Biochemist: The target is a putative transcriptional regulator from Rhizobium: MLQKTLADTTSTPTEAASDQTGQHVADMELGKRIKKRRQQLRLSQTALGAAVGVSFQQIQKYERGANRVSSSTLYEIAHVLETPITYFFEGLGQRSTLANCELNRKAAIREEFVATDEGQRLVDAFLAIPKKMRPKFISLLATFSREL

The starting design is a 73-residue minibinder: SIPPAQTTLQILRGMRSTVKREGSSRLGKSFERNVKDLLAAAEEEFAKAGGEDEDIRELIVAARELLAELQAN

The two are predicted to dock like this:
């Protein structure tokens, strides 16, 4: 009475490979980076676990990518390891095509600039200009910089 | 901290200083036209404010000085 027992599902070998590895590449890379930074600081898994409120066995599982790390736990780990949280995700973004790489590079340059004091001052000055004048100011800047 | 309007003035005054130092021969007619367009827009906004916006008034003065420097070269 089990015609829906799905003998058809056994014909998908890709599922068997997925079930065996079950781990997300990001979780595995995150775990490697936790381990690397912990070892650079000469901290034991027990010491890191005590500092963030988990067992050393849980730290082992994180470092293997066997368990997902919650965002709050990763925040605590990053703090204890004196490591920017972005370190754990570097290189895992969208960099798969030349077009995407160029767009991401330009976006990163703009984000870096607006994070500086000069960038913030320029944005504030531009937003203080009456809306009608803003295109004129952009045109002025564009023609000045092109001819230098 | 520097007020936003002062940053805009510093940019215009820096452009004038560059023109004074290096001349305007490398700047095309489009740059002078863009200075004129900015000045016209600023004068319109100043009039809408009833002549009571000091930040726009200073911007008008700076833009006029830049235009005068361009036309002197």
């Amino acid at each position: 009475m089990l015609q829906k027992t799905l003998a058809d599902t056994t014909s998908t070998p890709t599922e068997a490979a997925s079930d065996q590895t079950g781990q997300h590449v990001a979780d595995m890379e995150l775990g490697k980076r936790i381990k690397k930074r912990r070892q650079q600081l000469r901290l034991s898994q027990t010491a890191l676990g005590a500092a963030v409120g988990v067992s050393f066995q849980q730290i082992q599982k994180y470092e293997r990518g066997a368990n997902r790390v919650s965002s709050s736990t990763l925040y605590e780990i990053a703090h204890v390891l004196e490591t920017p949280i972005t370190y754990f995700f570097e290189g895992l973004g969208q960099r798969s095509t030349l077009a995407n790489c160029e767009l991401n590079r330009k976006a990163a340059i703009r984000e870096e600039f607006v994070a500086t004091d000069e960038g913030q001052r320029l944005v504030d000055a531009f937003l203080a200009i009456p809306k009608k004048m803003r295109p004129k100011f952009i045109s002025l800047l564009a023609t000045f910089s092109r001819e230098l | 901290s520097i007020p936003p309007a002062q940053t805009t003035l510093q940019i215009l005054r820096g452009m004038r200083s560059t023109v004074k130092r290096e001349g305007s021969s490398r700047l095309g007619k489009s740059f002078e036209r863009n200075v004129k367009d900015l000045l016209a827009a600023a004068e319109e906004e100043f009039a809408k404010a009833g002549g009571e916006d000091e930040d726009i008034r200073e911007l008008i003065v700076a833009a006029r000085e830049l235009l005068a420097e361009l036309q002197a070269n």

Where do they meet?

Structural biologist: Along a mostly helical stretch of the target, where nonpolar M133, F137, L140, L141 and F144 lie among polar K136, S139, T143 and E147. The binder covers it mainly with helices 1 and 2 and the loop between them. All structures and effects on binding here come from computation, not experiment. Each design is compared with the template, the best one so far.

Biochemist: Does L38A, in the binder's helix 2, reduce affinity for the target?

Structural biologist: Yes, predicted affinity drops sharply. L38 rests against the target's K136, and alanine probably cannot reach that far, though the variant has no reliable placement to inspect.

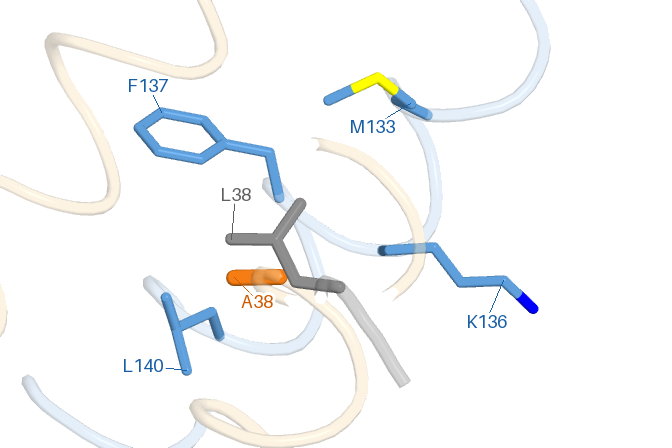
L38A overlaid on the template's pose, with the old side chain gray, the new one orange and target residues M133, K136, F137 and L140 blue. Only one of the repeated predictions is pictured each time, with dashes for its possible hydrogen bonds; the text follows the consensus of the predictions, so the two can differ.

Biochemist: What do L12D and L27Y do to binding?

Structural biologist: They greatly weaken predicted binding. L12 in helix 1 grazes the target's F137 and L140, while loop residue L27 meets its F144 and E147. A charge beside nonpolar residues may be costly, but no dependable complex emerges, and neither replacement is isolated.

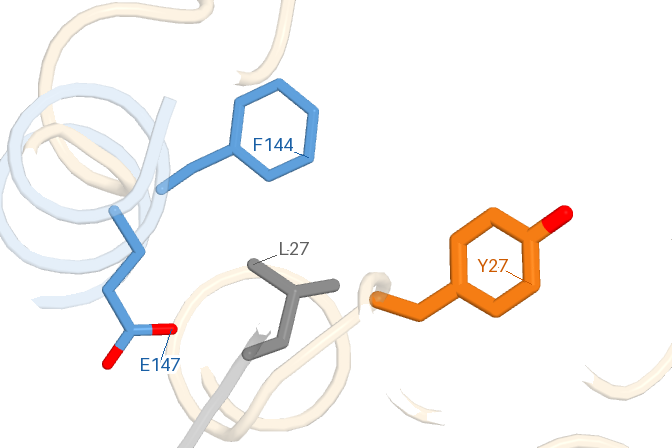
L27Y overlaid on the template's pose, with target residues F144 and E147.

Biochemist: Is the design with S30N, L38F and I56L better, worse or a tie?

Structural biologist: Better, by prediction, and it becomes the template. F38 keeps the target's K136 and adds M133, F137 and L140, suggesting that the ring fills a hydrophobic patch. In helix 3, L56 settles against the target's P130 and M133, while the binder's L59 loses M133. Position 30 stays peripheral. The gain belongs to the three together.

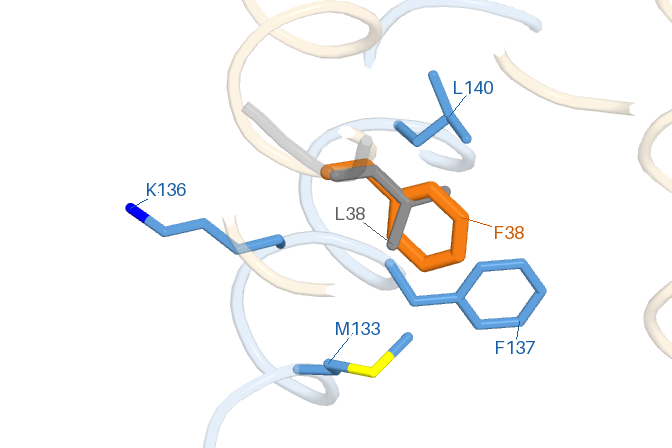
L38F with target residues M133, K136, F137 and L140.

Biochemist: Do L27T, F31Y and F38V reduce affinity?

Structural biologist: Yes, computed affinity falls steeply, and the binder's position becomes uncertain. In the template, L27 touches the target's F144, and F31 in helix 2 covers its L140, T143 and F144. Shrinking two nonpolar side chains while adding a hydroxyl to a third plausibly undermines the packing.

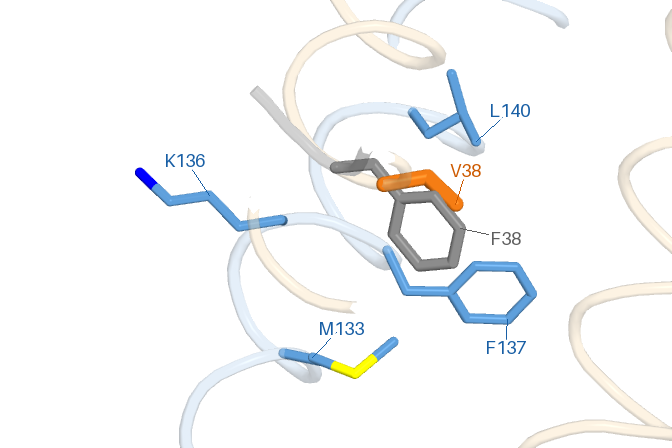
F38V overlaid on the template's pose, with target residues M133, K136, F137 and L140.

Biochemist: What does F31Y do alongside A42I?

Structural biologist: Modelled binding is much weaker. A42 in helix 2 sits against the target's M133, so isoleucine might crowd it, or the tyrosine hydroxyl might fit poorly. There is no trustworthy structure to settle which.

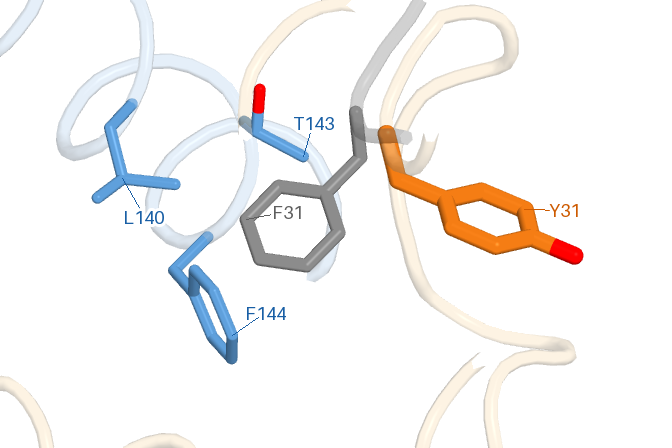
F31Y with target residues L140, T143 and F144.

Biochemist: How would you tag T18F, F31V and A42F together?

Structural biologist: Far worse in the prediction, without a credible bound arrangement. The binder's T18 and F31 both meet the target's F144 in the template. Removing one ring and adding two elsewhere probably spoils the match in shape.

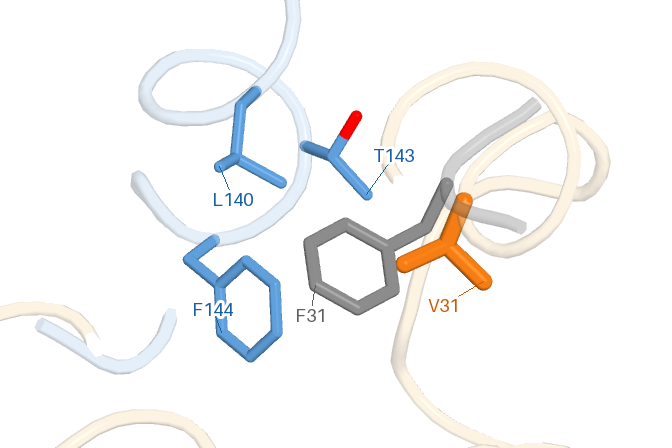
F31V with target residues L140, T143 and F144.

Biochemist: Do T8R, L12Y and F31L lower affinity?

Structural biologist: Yes, expected affinity is far lower. T8 in helix 1 lies on the target's F137, where a long, charged arginine could be awkward. The new contacts are unresolved, however, and the other replacements may contribute.

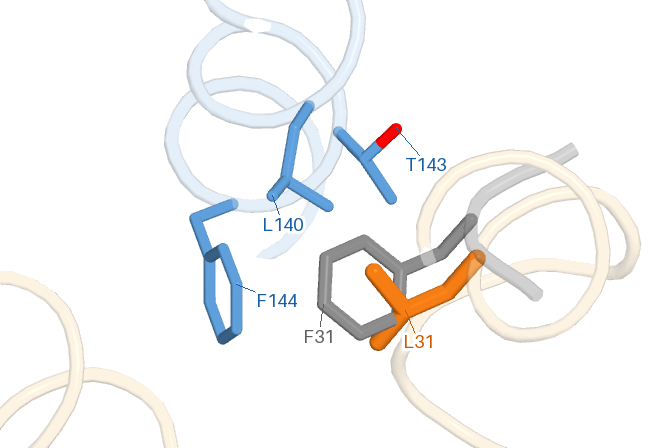
F31L with target residues L140, T143 and F144.

Biochemist: What does F38P do?

Structural biologist: It severely weakens predicted binding, leaving no convincing complex. Proline removes the ring that spans the target's hydrophobic patch and, lacking a backbone amide hydrogen, probably disturbs helix 2 as well.

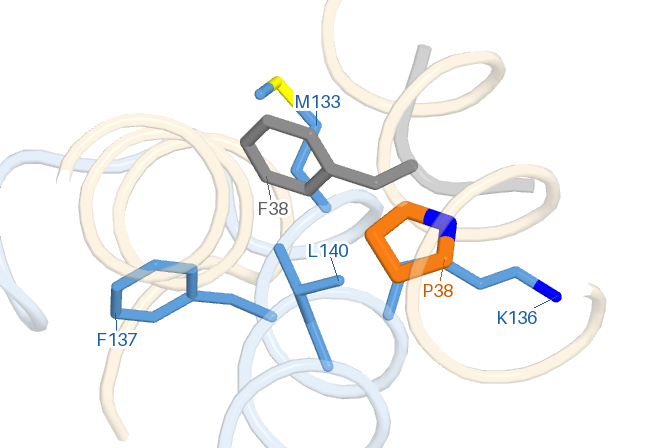
F38P overlaid on the template's pose, with target residues M133, K136, F137 and L140.

Biochemist: Better, worse or tie for I2P with L27M?

Structural biologist: A predicted tie, so the template stays. P2 leans on the target's R121, which I2 only brushes, and M27 trades the target's F144 for L148. The binder's T18 also reaches L148, and its G28 backbone hydrogen-bonds to E147. These added contacts bring no clear benefit.

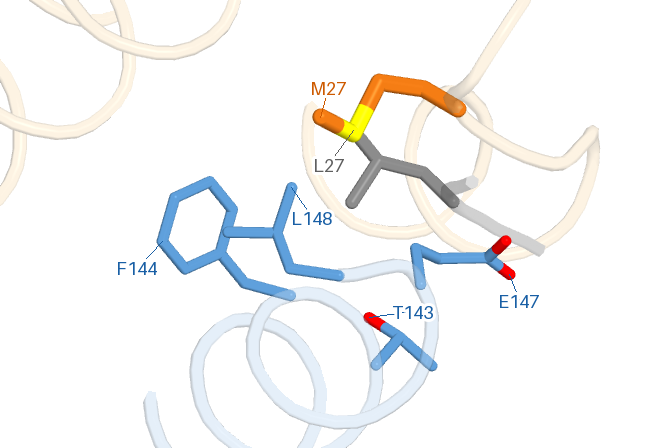
L27M with target residues T143, F144, E147 and L148.

Biochemist: Does L27P reduce affinity?

Structural biologist: No, predicted affinity seems steady, and the template keeps leucine. Proline gives up the target's F144 without finding another lasting partner, so this loop contact appears dispensable here.

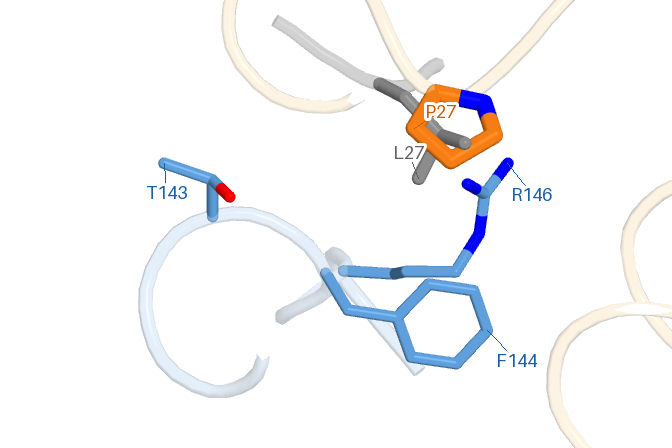
L27P with target residues T143, F144 and R146.

Biochemist: What do L27F and N34D do to binding?

Structural biologist: They strengthen modelled binding, and both enter the template. F27 reaches the target's L148 as well as F144. Nearby, the binder's R26 hydrogen-bonds to the L148 backbone, and its G28 backbone to E147. In helix 2, D34 still meets the target's S139 and L140 and hydrogen-bonds to T143, but loses the bond to the S139 backbone. A better-seated loop could explain the gain, though aspartate's share is unknown.

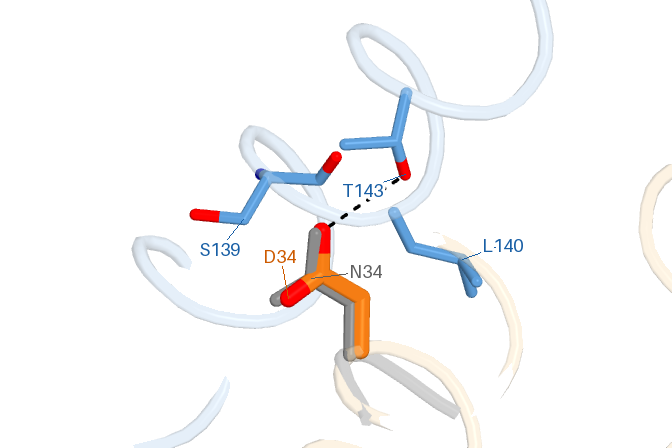
N34D with target residues S139, L140 and T143.

Biochemist: Which tag fits V35L with F38L?

Structural biologist: Worse, as computed. Position 35 touches the target's L140 either way. L38 retains the target's K136 and F137 but loses M133 and L140, and M133 exchanges the binder's A41 for L59. Leucine seems to cover this patch less fully than phenylalanine, although V35L may also matter.

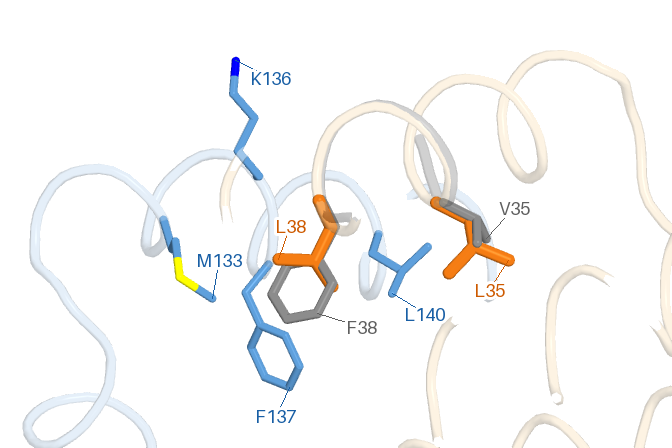
F38L and V35L with target residues M133, K136, F137 and L140.

Biochemist: Does L59W reduce affinity?

Structural biologist: No, predicted affinity increases, and W59 joins the template. From helix 3, leucine only skims the target's M133, whereas tryptophan lies against I129, P130 and M133. Its broad ring probably buries enough nonpolar surface to outweigh the binder's A41 losing M133 and its L56 losing P130.

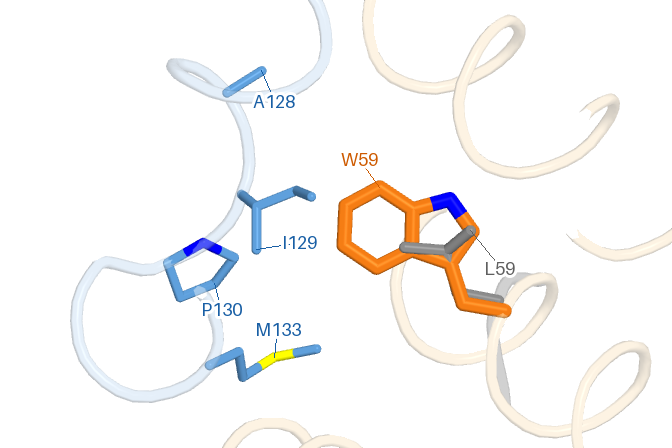
L59W with target residues A128, I129, P130 and M133.

Biochemist: What do I11V, G28Q and R33M do?

Structural biologist: They weaken computed binding. V11 in helix 1 still meets the target's F137, and position 33 loses only a marginal contact with T143. Q28 touches the target's E147 without glycine's backbone hydrogen bond, while the binder's R26 and F27 release L148, F27 meeting E147 instead. A shifted loop is one plausible cause.

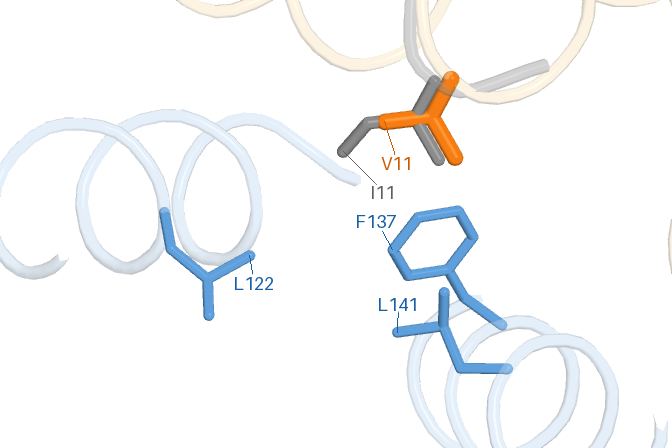
I11V with target residues L122, F137 and L141.

Biochemist: Is T8F with F31L better, worse or a tie?

Structural biologist: A tie in the prediction, so neither is kept. L31 holds the target's T143 and F144 but loses L140, while F8 adds the target's I129 to F137. The binder's M15, F27 and A41 also gain contacts, so gains may offset a loss.

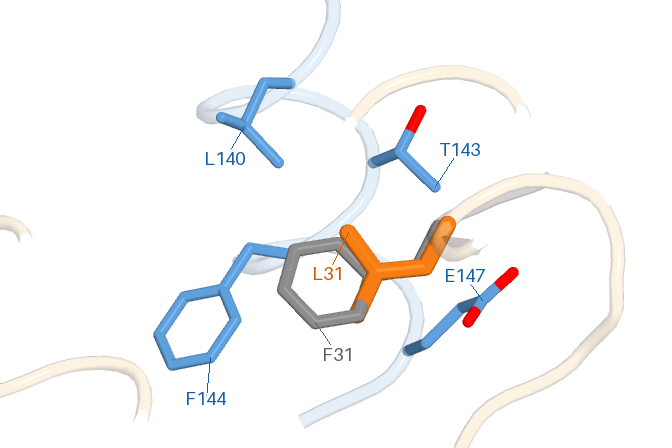
F31L with target residues L140, T143, F144 and E147.

Biochemist: Does Q10D cost any affinity?

Structural biologist: No, expected affinity is about the same, and the template stands. Q10 in helix 1 scarcely reaches the target's R121, and aspartate forms no persistent salt bridge despite its opposite charge.

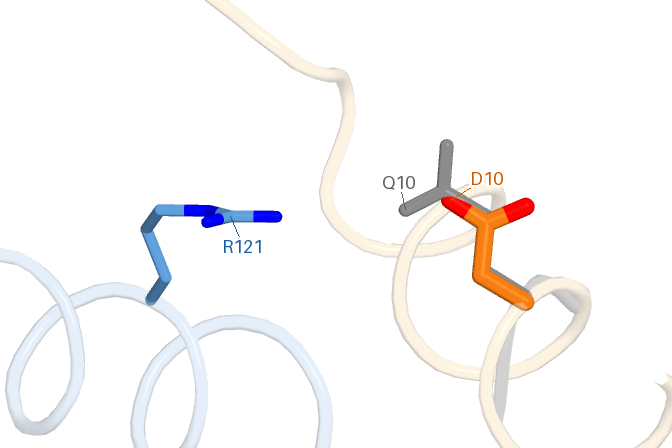
Q10D with target residue R121.

Biochemist: What do M15I, F31Y and A42W do to binding?

Structural biologist: They weaken it greatly in the prediction, which cannot place the binder reliably. The template's M15 stretches from helix 1 across the target's L140, L141 and F144. Branched isoleucine may fit there less well, and the larger residues at 31 and 42 may crowd the interface.

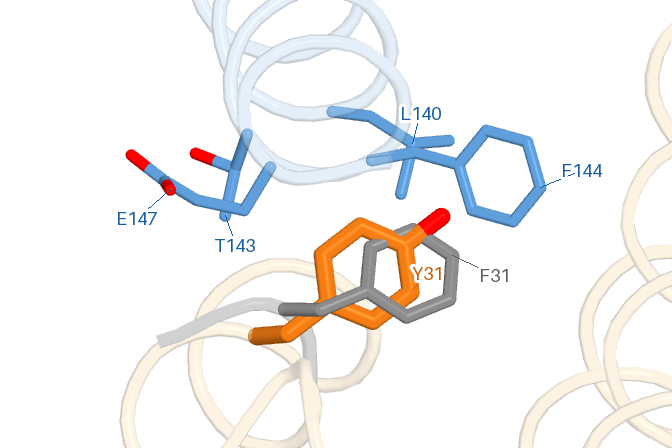
F31Y with target residues L140, T143, F144 and E147.

Biochemist: How would you tag F31W with K48Y?

Structural biologist: Worse, by prediction. Y48 removes a like charge near the target's K132 but finds no stable contact. W31 loses the target's L140 and F144 and hardly reaches T143. The binder's loop loses its hold on E147 and L148, though R26 picks up the target's R146 and A41 regains M133. Tryptophan may be too bulky here.

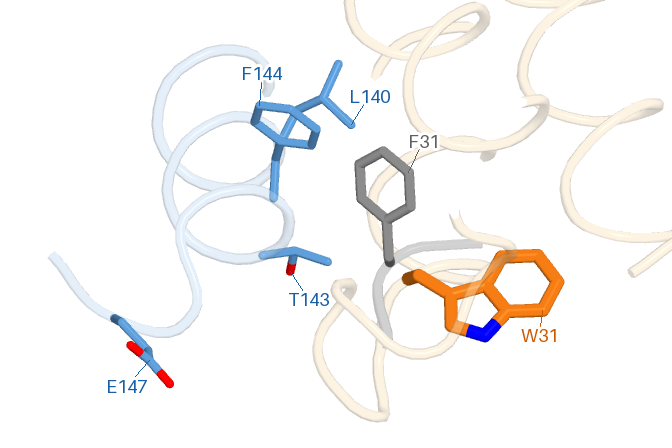
F31W with target residues L140, T143, F144 and E147.

Biochemist: Which design comes out best overall?

Structural biologist: The one carrying L27F, S30N, N34D, L38F, I56L and L59W, with a confidently modelled interface and far better predicted binding than the start: SIPPAQTTLQILRGMRSTVKREGSSRFGKNFERDVKDFLAAAEEEFAKAGGEDEDLREWIVAARELLAELQAN

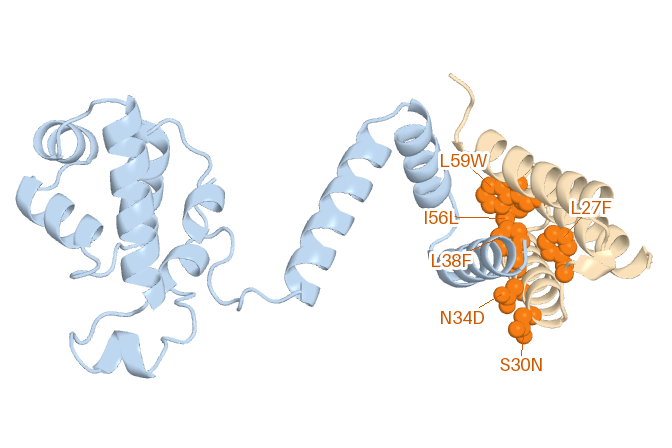
The final complex, with the target pale blue, the binder pale orange and side chains that differ from the start as orange spheres.

Biochemist: What does this target want from a binder?

Structural biologist: The predictions favor broad nonpolar coverage: phenylalanine at binder position 38 over the target's M133, K136, F137 and L140, and tryptophan at 59 over I129, P130 and M133. Only the tryptophan's gain is isolated by a single replacement. The binder's M15 and F31 cover the target's L140 and F144, though leucine at 31 is tolerated alongside F8. The predictions also favor F27 paired with D34, and keeping G28, whose backbone bonds to the target's E147.

They disfavor alanine or proline at 38. Designs with tyrosine, valine or tryptophan at 31, bulk at 42, or a charge at 8 or 12 also fare poorly, but those warnings are less certain because each replacement comes with others.